User: The target is ribonuclease VapC from the Terrabacteria group, with residues numbered sequentially along each chain.

Target: MSKVLVDTSVVNRFSNDLVGIELEDAIEAGDVAVCAPVIYEVCVSARSAEHLAHLRRRFGALPQVRIHQATFDRALEVQEVLADRGQHRAVSLADLLIAAAAEAAGVPVVHYDADFDLIASVTGQDTAWVVPRGLID

Starting nanobody: QVQLVESGGGLVQSGDSLRLSCTASGRISSFNIVGWYRQAPGKRRELVADIVSPRLIYYADSVKGRFTISRDNTKDTVYLQMNSLKPEDTAVYYCNAFDFRRREEYWGKGTQVTVSS

Here is the predicted structure of the unmutated complex.
Amino acid sequence: MSKVLVDTSVVNRFSNDLVGIELEDAIEAGDVAVCAPVIYEVCVSARSAEHLAHLRRRFGALPQVRIHQATFDRALEVQEVLADRGQHRAVSLADLLIAAAAEAAGVPVVHYDADFDLIASVTGQDTAWVVPRGLID
Amino acid sequence: QVQLVESGGGLVQSGDSLRLSCTASGRISSFNIVGWYRQAPGKRRELVADIVSPRLIYYADSVKGRFTISRDNTKDTVYLQMNSLKPEDTAVYYCNAFDFRRREEYWGKGTQVTVSS
């Protein structure tokens, strides 16, 4: 598998053995990327400045997909299309930015979050559940 | 409530090895990061090593190549194998576990490691 962008739901499950098995070869090869929205969401969990610095080092060492103004512009376009369907409240800003960054980089989003199925219904971009939906919490 | 119980500390001589264990009570396959901190008298607590998965492990520079961390989710246990111990490794070693999703952090009470020259 070529480079993929993982969302926050996958990063939060890296310690799950099934997710670990699924991603271990790709992590070893340097093919699992994150982006700034993912890092921010993980780092919100920190209980101290020391813990936050450690999380930044740990997850900031993974390959990065960059966020630009164009990424925000695309996220707004997708939000508008979702609004035409009455669905714009169903997805977060972070999900829209992650999806837009992956789309611009030409890589799939690997996730454990049904919101990416909804976003892909608008963009047609490649998304995948890291393990079958319902298999894990 | 989760309790973390450390074992394996003690008094050893420079060059010796010790293996620390930390077992969680009554639960856990879902802690995102588990690891070991240490605190010497008069010093700040410092991160020694932690593990998310076998491919995502961190070691402090001062212990890299000498210490090995592992976790066994089926036994709710994290291990720290400490080889080539030095007097500067003398500290209380604390087990730490953190759940990102619930924002819950747990600390053990610590186990003393003393390395004499």
């Amino acid at each position: 598998m070529s480079k993929v962008l993982v969302d926050t739901s996958v990063v939060n499950r890296f310690s799950n053995d099934l997710v670990g098995i699924e991603l271990e070869d790709a992590i070893e090869a340097g093919d699992v990327a994150v982006c700034a929205p993912v890092i921010y969401e993980v780092c919100v969990s920190a209980r101290s400045a020391e813990h936050l610095a450690h999380l930044r080092r740990r997850f900031g060492a993974l390959p990065q997909v960059r966020i630009h103004q164009a990424t925000f512009d695309r996220a707004l376009e997708v939000q508008e299309v979702l609004a035409d369907r009455g669905q714009h409240r169903a997805v977060s800003l972070a999900d829209l930015l992650i999806a837009a960054a992956a789309e611009a980089a030409g890589v799939p989003v690997v996730h454990y979050d049904a919101d990416f199925d909804l976003i892909a219904s608008v963009t047609g971009q490649d998304t995948a559940w890291v393990v079958p939906r319902g298999l894990i919490d | 409530q989760v309790q973390l119980v450390e074992s394996g500390g003690g008094l050893v001589q420079s060059g010796d090895s010790l293996r620390l264990s930390c077992t969680a009570s009554g639960r856990i396959s879902s802690f995102n990061i588990v690891g070991w901190y240490r605190q010497a008298p008069g010093k700040r607590r410092e991160l020694v090593a932690d593990i998310v998965s076998p491919r995502l492990i961190y070691y402090a520079d001062s212990v890299k190549g000498r210490f090995t961390i592992s976790r066994d989710n089926t036994k709710d246990t994290v291990y720290l194998q400490m080889n080539s111990l030095k007097p500067e490794d003398t500290a209380v070693y604390y087990c730490n576990a953190f759940d990102f999703r619930r924002r819950e952090e747990y600390w053990g009470k610590g186990t003393q490691v003393t390395v004499s020259s």

Expert: All structures and binding outcomes here are computed predictions rather than measurements.

User: What does L56I/R103Y do to the nanobody in the first round?

Expert: It is predicted to weaken binding, so the start remains the current lead. L56 in CDR2 rests against target F14 and I27, and R103 in CDR3 against target S45. The variant has no reliable pose, leaving the cause unclear.

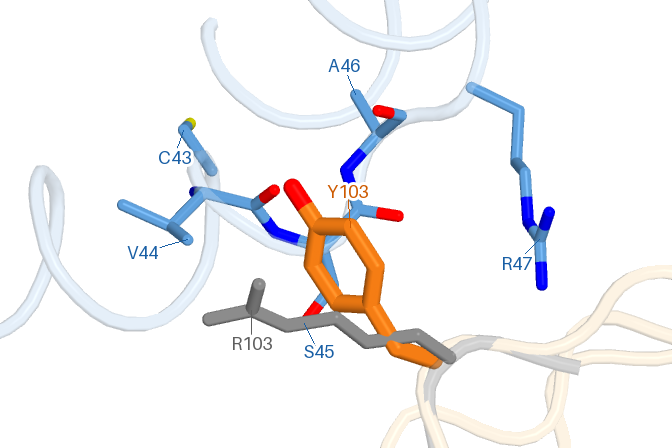
R103Y is overlaid on the earlier pose near target V44, S45 and R47, with the old side chain gray, the new orange and the target blue. The close-ups each come from a single predicted structure, whose polar contacts are dashed; only those that persist from model to model count as bonds in the text.

User: And L56I/R101F?

Expert: This is also expected to hurt. R101 in CDR3 originally touches target N12, and its replacement cannot be placed with confidence. Both variants share L56I, hinting that isoleucine's branching fits poorly, but neither isolates it.

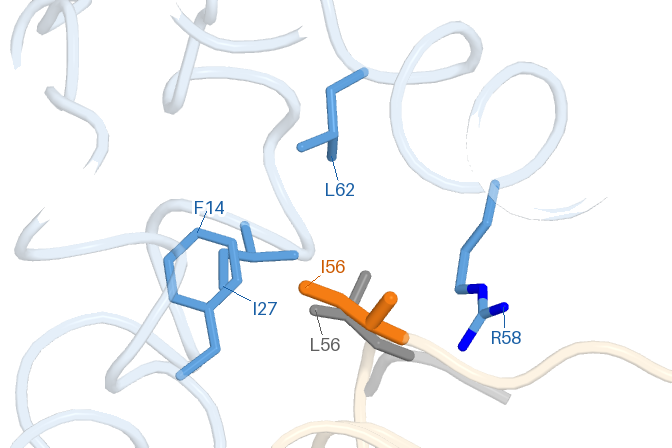
L56I is shown with target F14, I27, R58 and L62.

User: What about N32S/R55W/F98L?

Expert: These replacements are expected to enhance affinity and become the current lead. In CDR2, W55 gives up arginine's salt bridges to target E24 and E28 and lies against G20, E24 and I27, where a broad nonpolar ring may suit. S32 in CDR1 loses a hydrogen bond to the target's N12 backbone, and L98 in CDR3 only grazes target H51. No single replacement can take the credit.

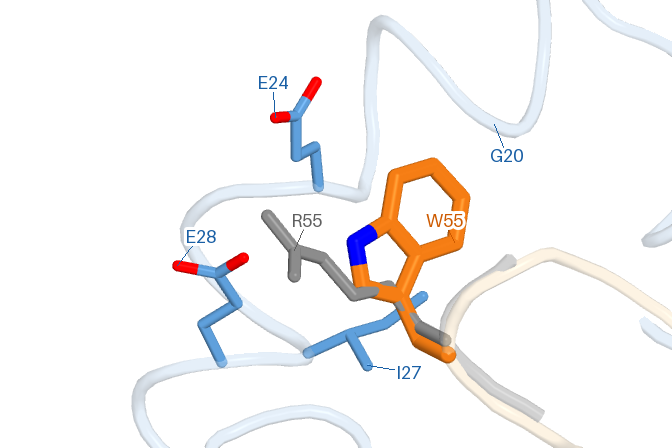
R55W appears beside target G20, E24, I27 and E28.

User: How does R101E/R102T fare on top of that?

Expert: It is predicted to strengthen binding and is carried forward. R101 hydrogen-bonds to the target's D137 backbone but sits near the like-charged target R13, whereas E101 forms a salt bridge with R13. Turning repulsion into attraction is the likely explanation, since position 102 has no steady contact either way.

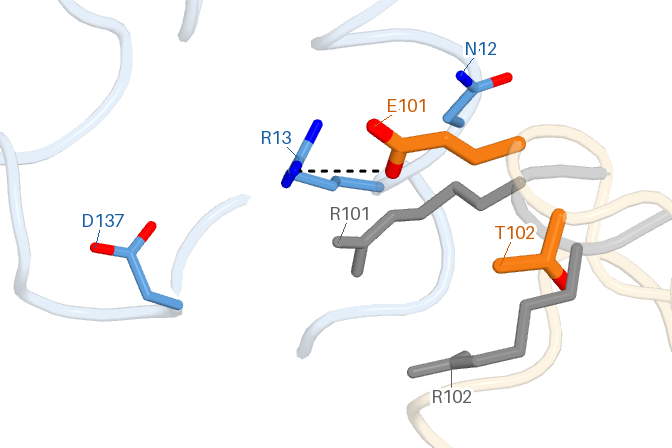
R101E/R102T is drawn with target N12, R13 and D137.

User: What happens with L98F/E104D?

Expert: The pair scores below the current lead and is dropped. F98 reaches target R47 and H51 as well as S45, but the shorter D104 loses a faint touch on R47. Binder R103 also loses its contact with target V44 and its backbone hydrogen bond to R47, which may outweigh the gain.

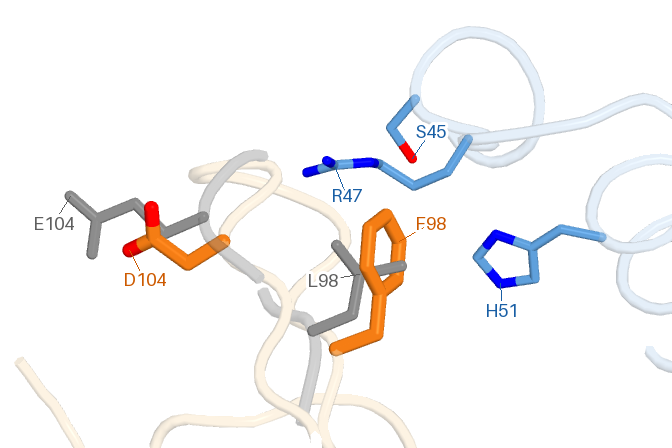
L98F/E104D is shown near target S45, R47 and H51.

User: And D50E/F100I?

Expert: A large drop in affinity is expected, so the lead stays. D50 in CDR2 hydrogen-bonds to target H54 and pairs with R58, while F100 in CDR3 nestles against target V42, L55 and F59. A longer acid or the missing ring could disturb these fits, but the new pose is uncertain.

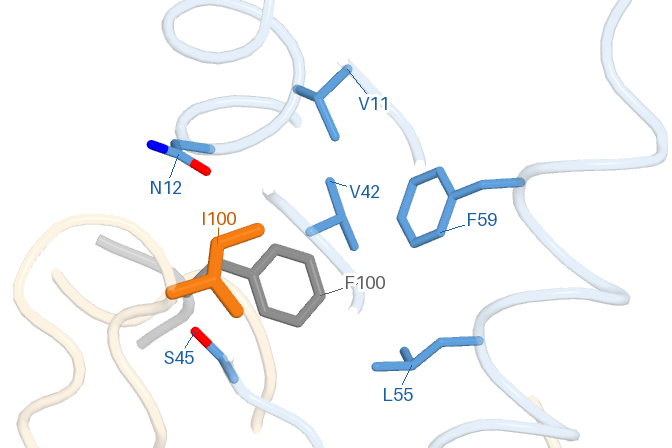
F100I appears among target V11, N12, V42, S45, L55 and F59.

User: What about V52F/F100R?

Expert: It is predicted to be strongly deleterious and is set aside, with no dependable pose. V52 in CDR2 touches target F14, where a ring might crowd it. Arginine at 100 would bring a charge into a nonpolar patch, which is usually costly.

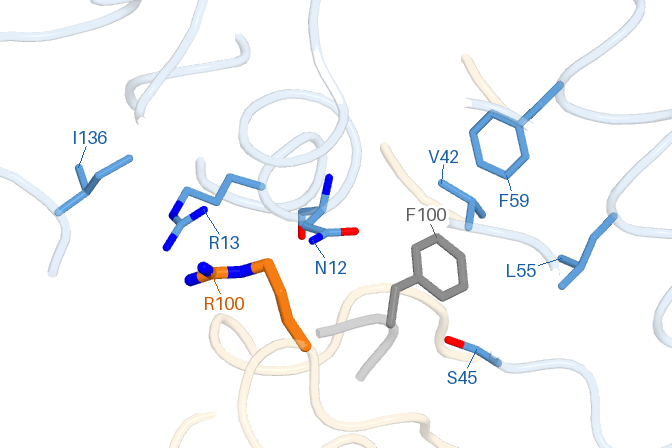
F100R is overlaid on the earlier pose near target R13, V42, L55 and F59.

User: How does D50E/L56W compare?

Expert: It scores far below the current lead. L56 fits against target F14, R58 and F59, and tryptophan may be too large there. However, D50E again alters the partner of target H54 and R58, and no trustworthy pose emerges to separate the effects.

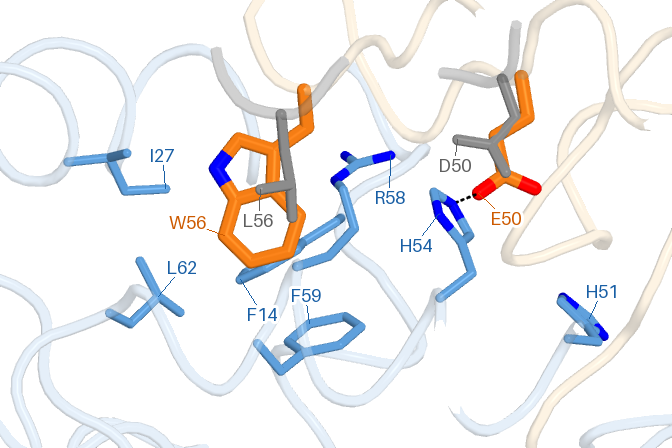
D50E/L56W is drawn with target F14, H54, R58 and F59.

User: What of S32F/S53A/Y58N?

Expert: These are expected to hurt greatly and are discarded. In the current lead, S32 does hydrogen-bond to the target's N12 backbone. F32 trades that for packing against target V11, N12 and F59, while binder F100 loses F59, suggesting the rings compete. In CDR2, A53 still only brushes target F14, and N58 keeps tyrosine's partners, target H54 and R58, adding a hydrogen bond to H54.

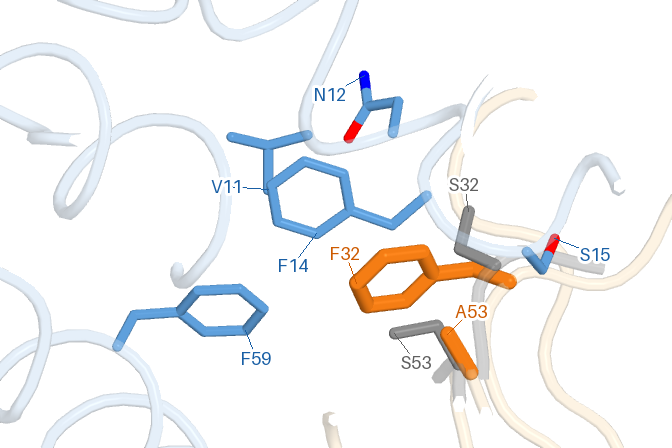
S32F/S53A is shown with target V11, N12, F14, S15 and F59.

User: And F31N/I33F/R103L?

Expert: Binding is predicted to weaken sharply, so none is kept. In CDR1, F31 bonds through its backbone to target S15, and I33 just reaches target L55 and R58. R103 lies along target V44 and S45. With the variant's placement unresolved, the contacts cannot explain the loss.

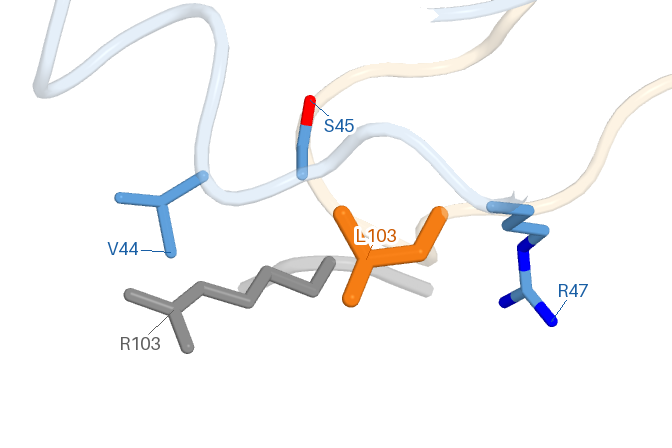
R103L appears beside target V44, S45 and R47.

User: What does F100W/R103Q do?

Expert: It is expected to reduce affinity substantially, and the lead holds. W100 gains target V11 and N12 but loses L55. Q103 hydrogen-bonds to target S45 but no longer lies against V44. The larger ring may sit less well, though the two replacements cannot be disentangled.

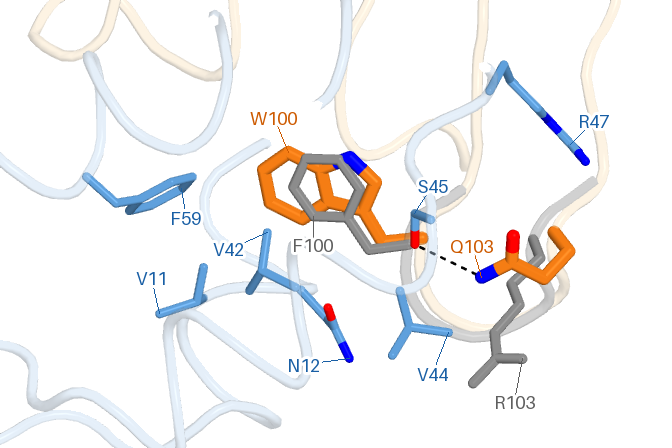
F100W/R103Q is drawn with target V11, N12, V42, V44, S45, R47 and F59.

User: How about F31L/S53T?

Expert: This pair is predicted to be deleterious and is left behind. T53 makes fuller contact with target F14, but L31 loses the backbone hydrogen bond to target S15. Binder E105 in CDR3 also loses its salt bridge to target R47, so polar losses may outweigh the packing.

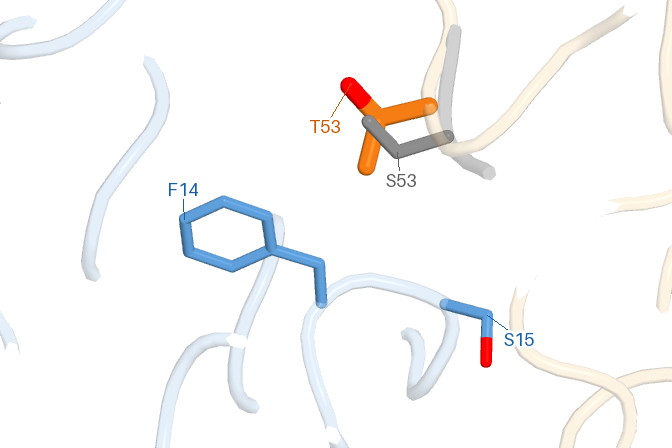
S53T is shown next to target F14 and S15.

User: And W55I/L98S/E104D?

Expert: It scores well below the current lead. I55 keeps target I27 and exchanges G20 for E24 and E28, putting a nonpolar group beside acids. S98 loses target S45 and only skims H51, while D104 remains marginal at target R47. Smaller side chains at 55 and 98 may cover the surface less well.

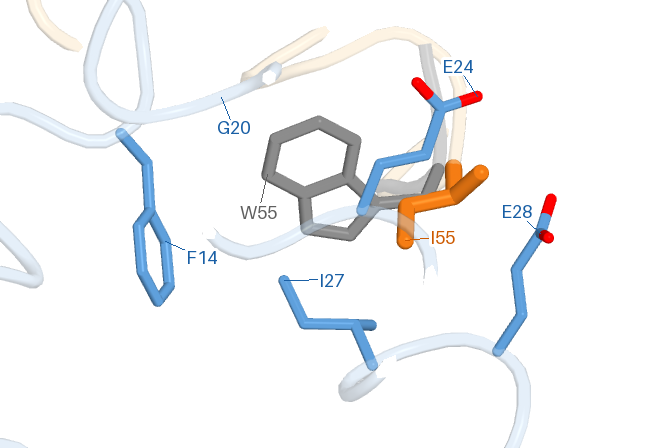
W55I appears with target F14, G20, E24, I27 and E28.

User: What about Y58I/E105L?

Expert: Much weaker binding is predicted, so the lead is unchanged. The replacements remove a ring lying against target H54 and R58 and the acid paired with target R47. Either could matter, but the variant's pose is too uncertain to tell.

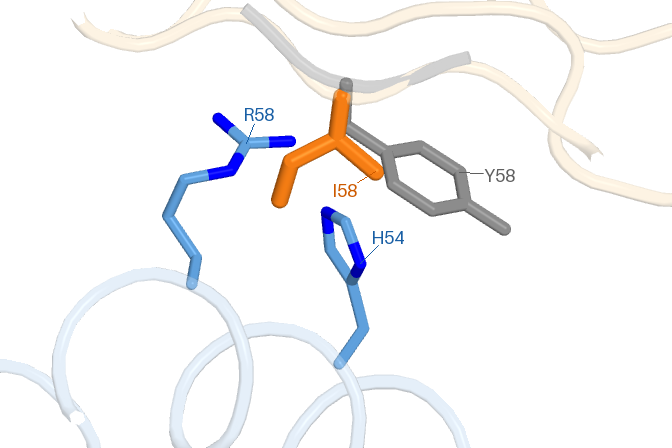
Y58I is overlaid on the earlier pose beside target H54 and R58.

User: How does S53T/W55R fare?

Expert: It is expected to hurt badly and is not kept. R55 regains its salt bridges to target E24 and E28, and T53 meets target F14, yet binder E105 again loses its bridge to target R47. The larger loss than with F31L/S53T suggests that tryptophan suits 55 better, perhaps because exposed salt bridges add little.

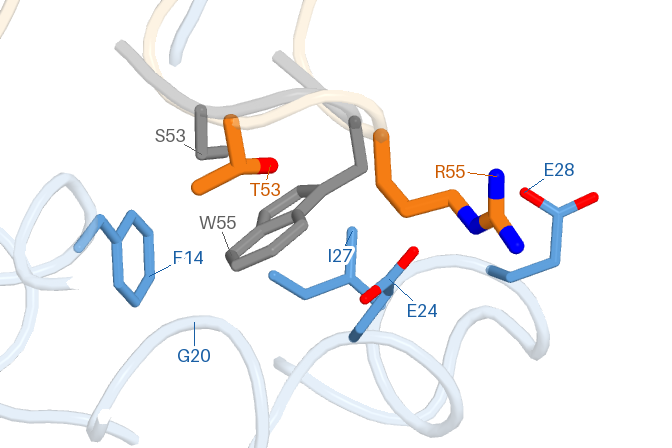
S53T/W55R is drawn with target F14, G20, E24, I27 and E28.

User: And D50Y/E101N?

Expert: This is predicted to be highly deleterious, and the lead stands. It removes the acids that pair with target R58 and R13. Lost charge complementarity is plausible, although no reliable pose supports that reading.

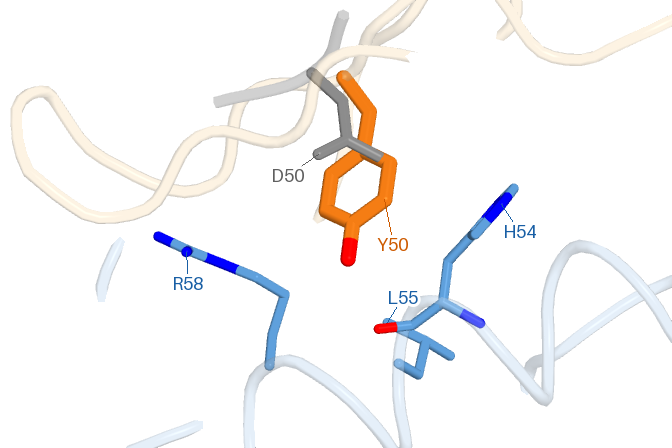
D50Y is shown near target H54, L55 and R58.

User: What happens with F31S/D50T/I57W?

Expert: Affinity is expected to fall steeply, so these are dropped. The pose shifts, with T50 touching target H51 instead of bonding to H54 and R58, and S31 losing its backbone bond to target S15. W57 in CDR2 gains a backbone bond to target H54, and framework Y37 bonds to target R47, apparently without making up the loss.

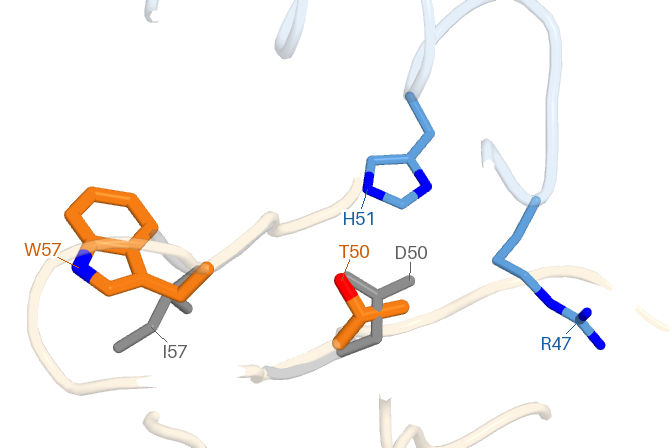
D50T/I57W appears with target R47 and H51, with the old binder overlaid on the new pose.

User: What about I33S/L98F?

Expert: It is predicted to strengthen binding greatly and becomes the current lead. S33 gives up faint contacts with target L55 and R58, and F98 lies against target R47 rather than S45. The pose shifts: framework Y37 bonds to R47, binder S53 meets target F14, and binder D50 loses its bond to target H54. Since L98F with E104D scores below the same lead, the ring's value may depend on its surroundings, with the smaller S33 perhaps allowing a closer fit.

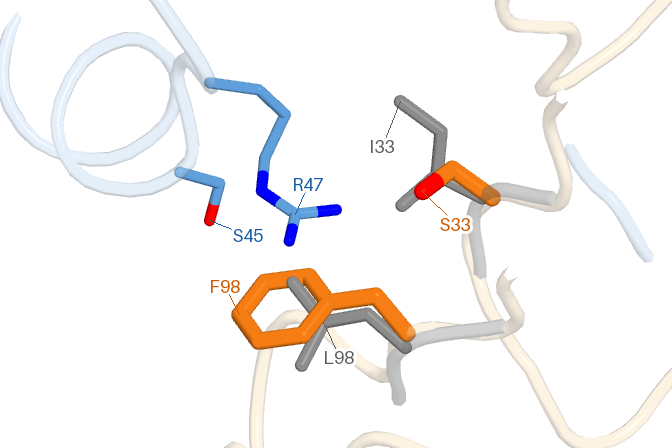
I33S/L98F is drawn with target S45 and R47, with the old binder overlaid on the new pose.

User: Which design is best overall?

Expert: The one carrying N32S/I33S/R55W/R101E/R102T, with the original F98 restored. It scores far above the start, and its interface is predicted with confidence.

Its sequence: QVQLVESGGGLVQSGDSLRLSCTASGRISSFSSVGWYRQAPGKRRELVADIVSPWLIYYADSVKGRFTISRDNTKDTVYLQMNSLKPEDTAVYYCNAFDFETREEYWGKGTQVTVSS

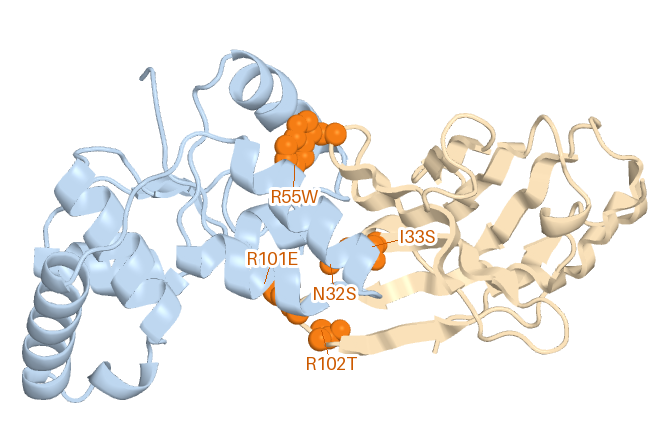
The final complex shows the target in pale blue, the binder in pale orange and side chains that differ from the start as orange spheres.

User: So what does this target want from a binder?

Expert: The predictions favor nonpolar cover from binder V52, W55 and L56 over the target patch around F14, I27, L55, F59 and L62, with aromatic Y58 against target E50, H51 and H54. They favor acids facing target arginines, E101 at R13 and E105 at R47, with binder Y37, N96 and F98 also holding R47. Small polar residues suit 32 and 33, while the CDR1 backbone bonds to target S15. Phenylalanine is preferred at 100, now against target N12 and S45.

They disfavor a positive charge facing target R13, bulk at 32, and replacing D50, Y58 or F100. Those cautions come from combined replacements made before the pose shifts, so they are tentative, especially for D50, which is no longer a clear part of the final interface.